Mutations in a nanobody modelled against a bacterial YdhG-like protein

The starting design was a nanobody that lay against strands and loops of its target, a bacterial YdhG-like domain-containing protein, using all three complementarity-determining regions (CDRs) and part of its framework. The structures and effects described here were predicted by computation and judged at the binding interface; none was measured. Residues are numbered sequentially along each chain, not by an antibody scheme.

Target sequence: MRPKPPKTPDDYVELQQGWVRHYVEYLREHVQAAAAVTETLMWGHLVYLSDGPVLLIRAEGKRVLFAFWRGKRLQEVAPTLRPVGNYEMATIEIHEGQLPSPAVIESLVSRAVLLNKQLGNPQDVS

Starting nanobody: EVQLVESGGGLVQAGGSLRLSCVASGITLSEFALAWYRQPPGNERDWVATIIDGDPDYADSVKGRFTVSRDNAKNTLYLQMNSLEPEDTATYYCWDFEHGIWGQGTLVTVSS

The binder's Tyr37, Trp47, Thr50, Trp95 and Phe97 gathered around target Trp43. CDR1 and the binder's Glu98 and His99 met the target loop from Val84 to Met89. In CDR2, Asp53 formed salt bridges with target Arg63 and Arg82, and Asp55 with target Arg58. Each step mutated the working design, the best one up to that point. All mutated positions belong to the binder.

The first step, T50N, replaced a CDR2 threonine that hydrogen-bonded to the backbone of target Trp43. Carrying T50N, the binder was predicted to be impaired in binding, and the mutation was dropped. Asn50 only grazed target Arg58. Although also polar, asparagine lacks threonine's compact, β-branched shape and probably fitted less well beside the tryptophan.

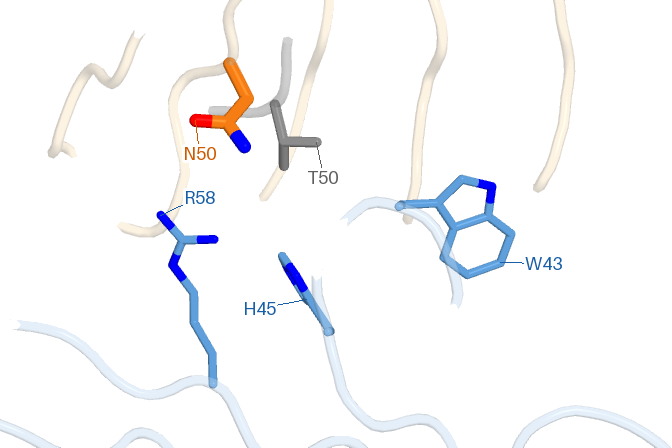
T50N with target Trp43, His45 and Arg58; in close-ups the old side chain is gray, the new one orange and the target's residues blue. Dashes in these pictures mark polar contacts in a single prediction; the text follows the consensus of the predictions, so the two can differ.

G100Q added a side chain in CDR3, where glycine had brushed target Gln123. Were it adopted, the target was expected to be held far more weakly, so Gly100 stayed. The variant could not be placed reliably on the target, leaving no contacts to interpret. There may have been too little room for so long a side chain.

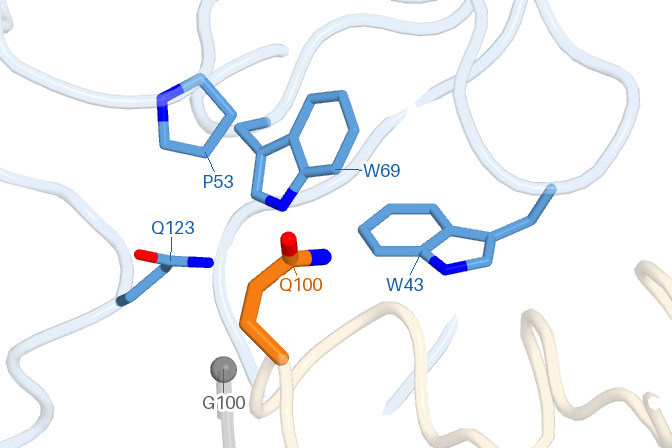
G100Q with target Trp43, Pro53, Trp69 and Gln123.

D55P/E98I removed two acidic residues. Asp55 had paired with target Arg58 while lying near Glu60; Glu98 had rested against target Gly85, Tyr87 and Met89 and hydrogen-bonded to the backbone of Asn86 and Tyr87. By the model's reckoning, this variant was a much weaker binder than the working design, and it was discarded. No dependable binding arrangement emerged. Proline constrains the backbone and isoleucine cannot reproduce glutamate's hydrogen bonds, so either could have been responsible.

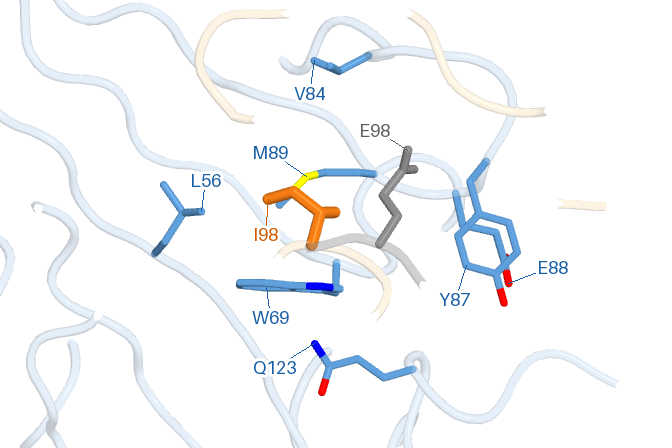
E98I with nearby target residues, including Trp69, Tyr87, Glu88 and Met89.

H99R changed a CDR3 histidine that hydrogen-bonded to target Tyr87 and lay against both it and Val125. With H99R, the binder showed improved predicted binding and became the working design. Arg99 kept both packing contacts without the hydrogen bond, while the binder's Asp60 and Ser61 reached Pro3 and Arg2 at the target's N-terminus. Arginine's long, flexible chain may suit this loop surface, but the local contacts did not clearly explain the gain.

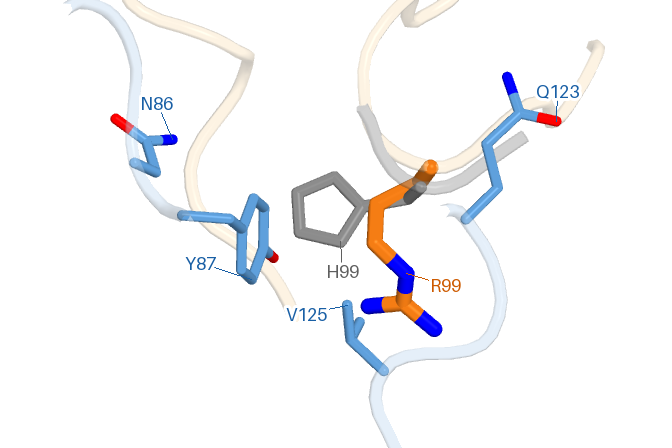
H99R with target Asn86, Tyr87, Gln123 and Val125.

L34G removed a CDR1 side chain that had no consistent contact with the target. Had it been adopted, the target would have been held more weakly according to the model, and Leu34 was retained. Gly34 made no contact either, and interactions with target Arg2 disappeared. This position usually points into a nanobody's core, so glycine may have loosened the support beneath the loops.

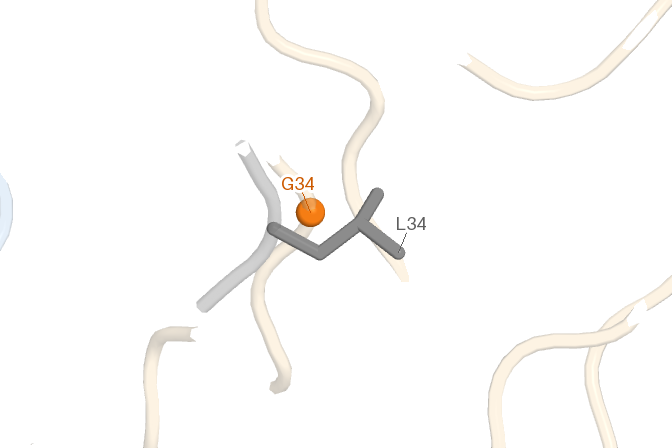
L34G, with no target residue close enough to be drawn.

S30N/A59V altered Ser30, which skimmed target Asn86, and Ala59, which stood clear of the target. The model rated the variant about as good a binder as the working design, which remained in place. Asn30 only lightly touched target Gly85 and Asn86, and Val59 stayed out of contact. Both positions appeared peripheral.

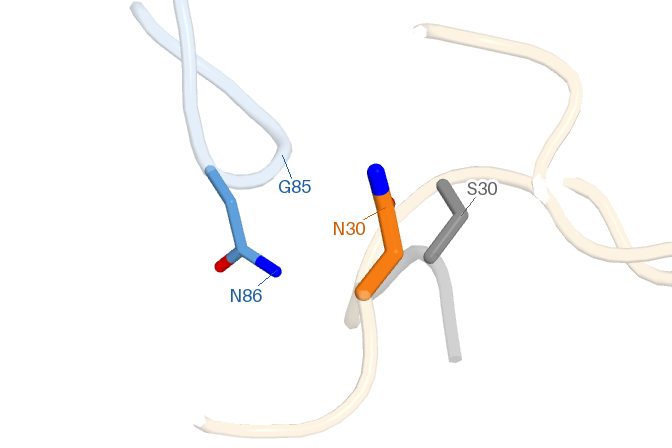
S30N with target Gly85 and Asn86.

W95A/F97M replaced two aromatic residues in CDR3. Trp95 had leaned on target Trp43; Phe97 had contacted target Trp43, His45, Leu56 and Trp69, with a backbone hydrogen bond to Gln123. Carrying both mutations, the binder was predicted to be improved in binding, and the pair was carried forward. Ala95 made no lasting contact, while Met97 kept the contacts with Trp43 and Gln123. The binder's Glu98 gained a backbone hydrogen bond to target Trp69, and Arg99 bonded to target Tyr87 and the Val125 backbone. Less bulk may have let CDR3 settle more closely, although neither mutation was tested alone.

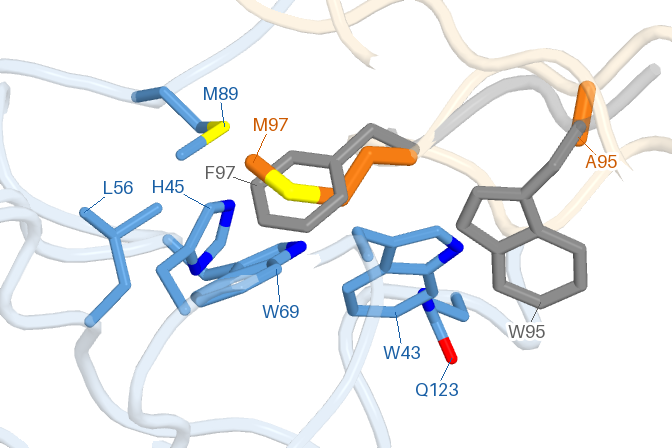
W95A/F97M with target Trp43, His45, Leu56, Trp69, Met89 and Gln123.

T50V exchanged the hydroxyl that bonded to the target's Trp43 backbone for a methyl group. With this substitution, the target was expected to be held about equally tightly, and Thr50 was kept. Val50 packed against Trp43 instead. Taken with T50N, this suggested that a small, branched shape mattered more here than the hydrogen bond.

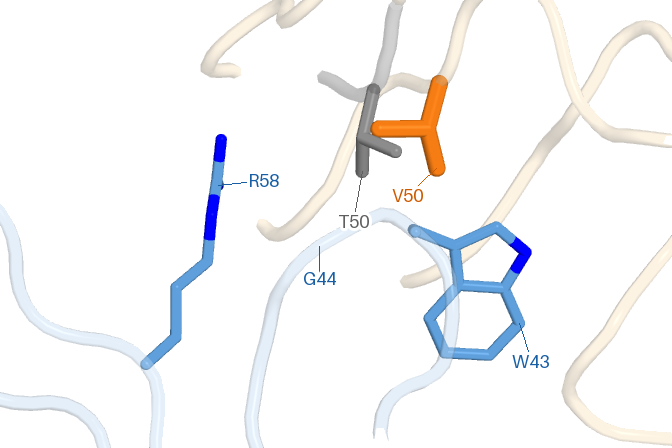
T50V with target Trp43, Gly44 and Arg58.

D57E lengthened an acidic CDR2 side chain that only just reached target Arg58. By the model's reckoning, the D57E variant was a stronger binder, and it became the working design. Glu57 lay against Arg58, and the binder's Ala35 came into contact with target Trp43. The extra methylene probably supplied the reach for packing along the arginine; no salt bridge was seen.

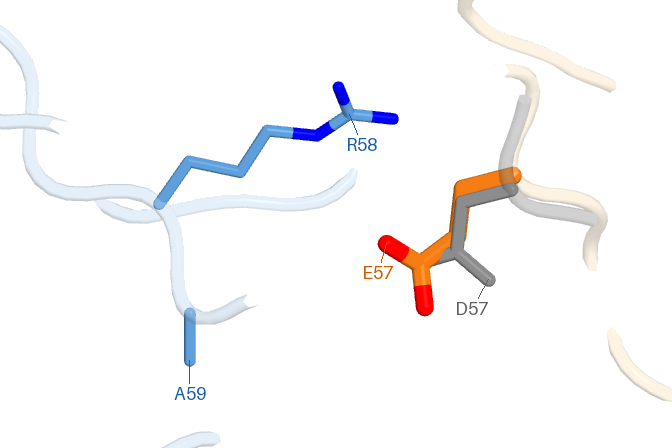
D57E with target Arg58 and Ala59.

L29D put a charge at a CDR1 position whose backbone hydrogen-bonded to target Asn86. Carrying L29D, the binder had poorer predicted binding, and the mutation was set aside. The binder shifted on the target, Asp29 scarcely met Asn86, and the binder's Phe32 lost contact with target Ala67 and Val84. Leucine may have anchored the loop through hydrophobic packing that aspartate could not provide.

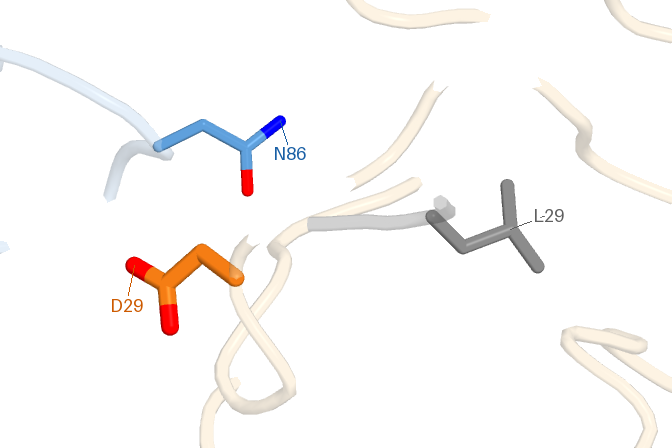
L29D with target Asn86, the old binder laid onto the new pose.

F32Q/D55S changed CDR1 and CDR2 together. Phe32 had contacted target Ala67, Val84, Met89 and Thr91; Asp55, by now without its salt bridge, made a backbone hydrogen bond to target Arg58 and pressed against the like-charged Glu60. Should the pair be adopted, the model indicated, the target would be held more tightly, and both were carried forward. Gln32 lay along target Gly85 and Asn86, hydrogen-bonding to the latter's backbone and side chain. Ser55 kept the bond to Arg58 and added one to Glu60, while the binder's Ile27 met target Asn86 and Tyr87. A polar partner for the loop and relief of charge repulsion were both plausible causes, and their shares could not be separated.

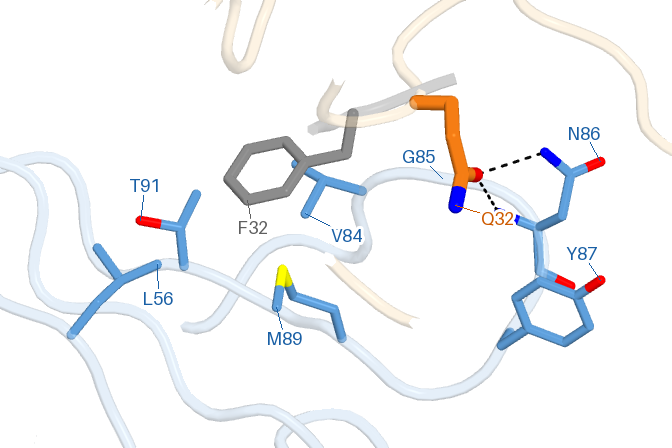
F32Q with nearby target residues, including Val84, Gly85, Asn86 and Met89.

I52T/D96K replaced Ile52, which nestled against target Arg58 and Leu65, and Asp96, which had only glancing contact with target Trp43 and Tyr87. The model judged this variant a far weaker binder than the working design, and it was not kept. The binder moved, bringing Thr52 to target Val84 and Gly85 and Lys96 to Tyr87, while its Ile27 and Thr28 lost their hold on that loop. Either the reduced hydrophobic packing or the charge reversal could have displaced it.

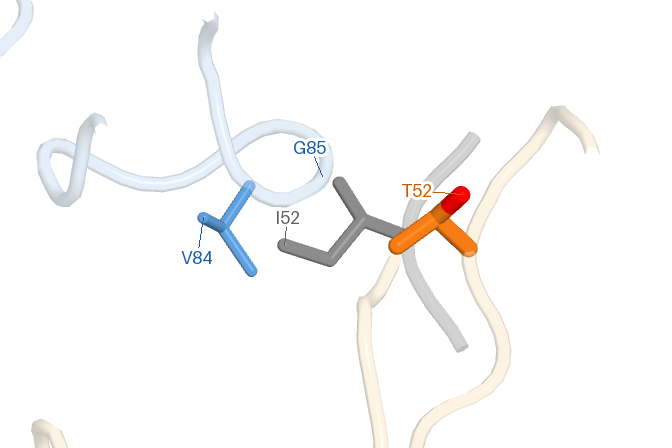
I52T with target Val84 and Gly85, the old binder laid onto the new pose.

A35L enlarged a side chain that touched target Trp43. With A35L, predicted binding was impaired, and Ala35 remained. Leu35 still met the tryptophan, but hydrogen bonds from the binder's Tyr37 to the Trp43 backbone and from Thr50 to target Arg58 were lost. The larger group probably crowded the pocket.

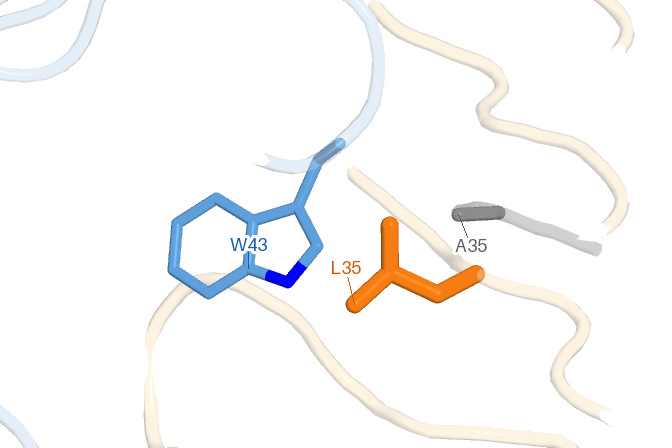
A35L with target Trp43.

I27T made a CDR1 residue that rested on target Asn86 and Tyr87 smaller and more polar. Were it adopted, the target was predicted to be held about as tightly as before, so the working design stood. Thr27 only brushed Tyr87, and CDR1 traded some hydrogen bonds to the target loop for others, which may have offset the lost packing.

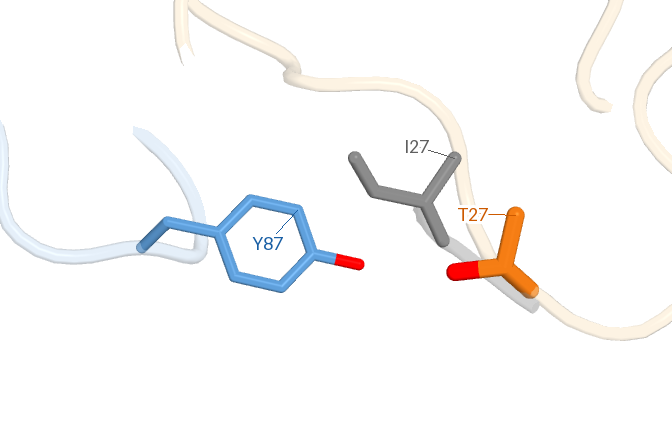
I27T with target Tyr87, the old binder laid onto the new pose.

G100A added a methyl group to the glycine that grazed target Gln123. By the model's reckoning, the variant bound about as well as the working design, and it was not taken up. Ala100 sat against Gln123 with no other contact changing. The site apparently had room for alanine, though not for glutamine.

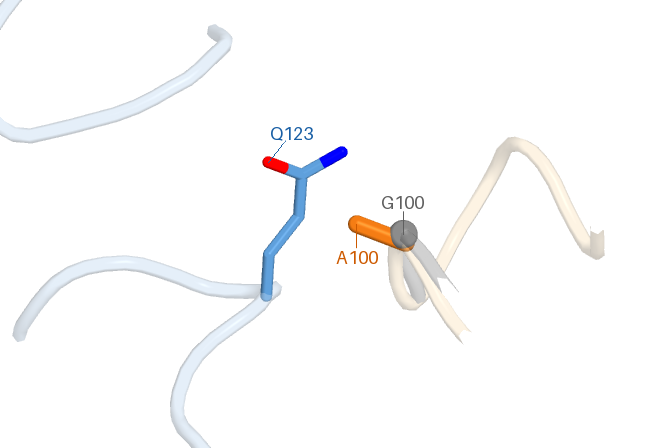
G100A with target Gln123.

P56S/E98K replaced Pro56, in marginal contact with target Arg58, and Glu98, which lay against target Tyr87 and Met89 and hydrogen-bonded to Trp69 and the backbone of Glu88 and Met89. Carrying P56S/E98K, the binder was predicted to be severely impaired in binding, and both were discarded. The model found no trustworthy placement. Lysine cannot accept hydrogen bonds from backbone amides as glutamate does, which offered a likely reason, although P56S may have contributed.

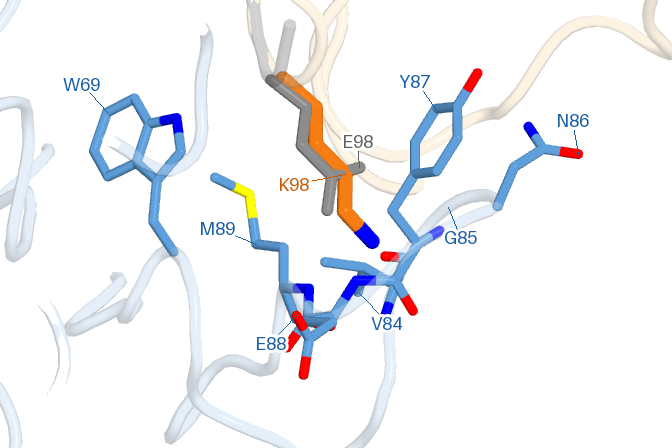
E98K with target residues including Trp69, Tyr87, Glu88 and Met89, the variant laid onto the earlier design's pose.

A35P put proline in place of the alanine beside target Trp43. With it, the target was expected to be held far more weakly, and Ala35 was kept. Pro35 still touched Trp43, but the binder's Ala95 and Trp102 no longer did. Proline lacks a backbone amide hydrogen and probably distorted the strand supporting this pocket.

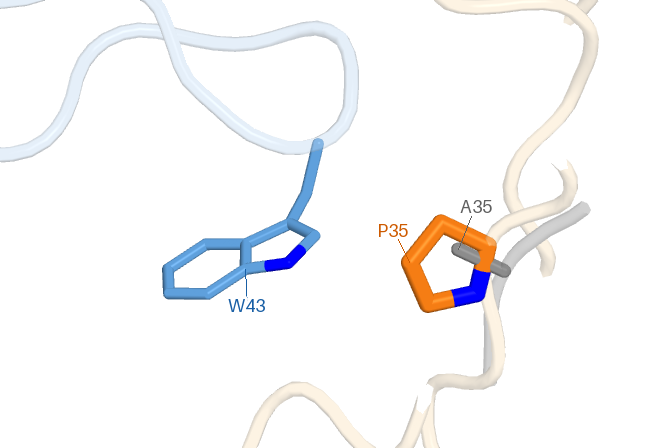
A35P with target Trp43.

The best design overall was the one reached with F32Q/D55S, carrying F32Q/D55S/D57E/W95A/F97M/H99R relative to the start. It was predicted to bind far better than the starting nanobody, and its interface was modelled with confidence.

Final nanobody: EVQLVESGGGLVQAGGSLRLSCVASGITLSEQALAWYRQPPGNERDWVATIIDGSPEYADSVKGRFTVSRDNAKNTLYLQMNSLEPEDTATYYCADMERGIWGQGTLVTVSS

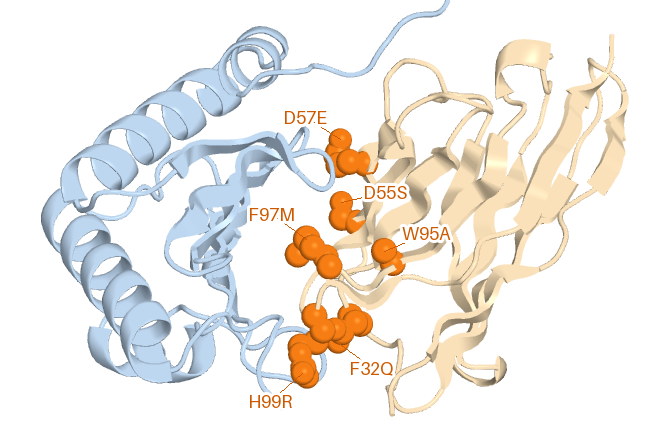
The whole final complex, with the target pale blue, the binder pale orange and side chains that differ from the start as orange spheres.

Overall, the predictions favored a snug, uncrowded pocket for target Trp43, lined by the binder's Tyr37, Trp47 and Trp102, with alanine at 35, threonine or valine at 50, and Ala95 paired with Met97. Along the target's Gly85 to Met89 loop, they favored hydrogen-bonding side chains, Gln32 and Glu98, with Arg99 beside target Tyr87 and Val125. Around target Arg58 and Glu60, the preferred CDR2 had hydrophobic Ile52, neutral Ser55 and the longer Glu57, while Asp53, never varied, paired with target Arg63 and Arg82. The predictions argued against leucine or proline at 35, asparagine at 50, glutamine at 100, aspartate at 29 and glycine at 34. They also disfavored I52T/D96K and both variants that removed Glu98, although those effects could not be assigned to single mutations.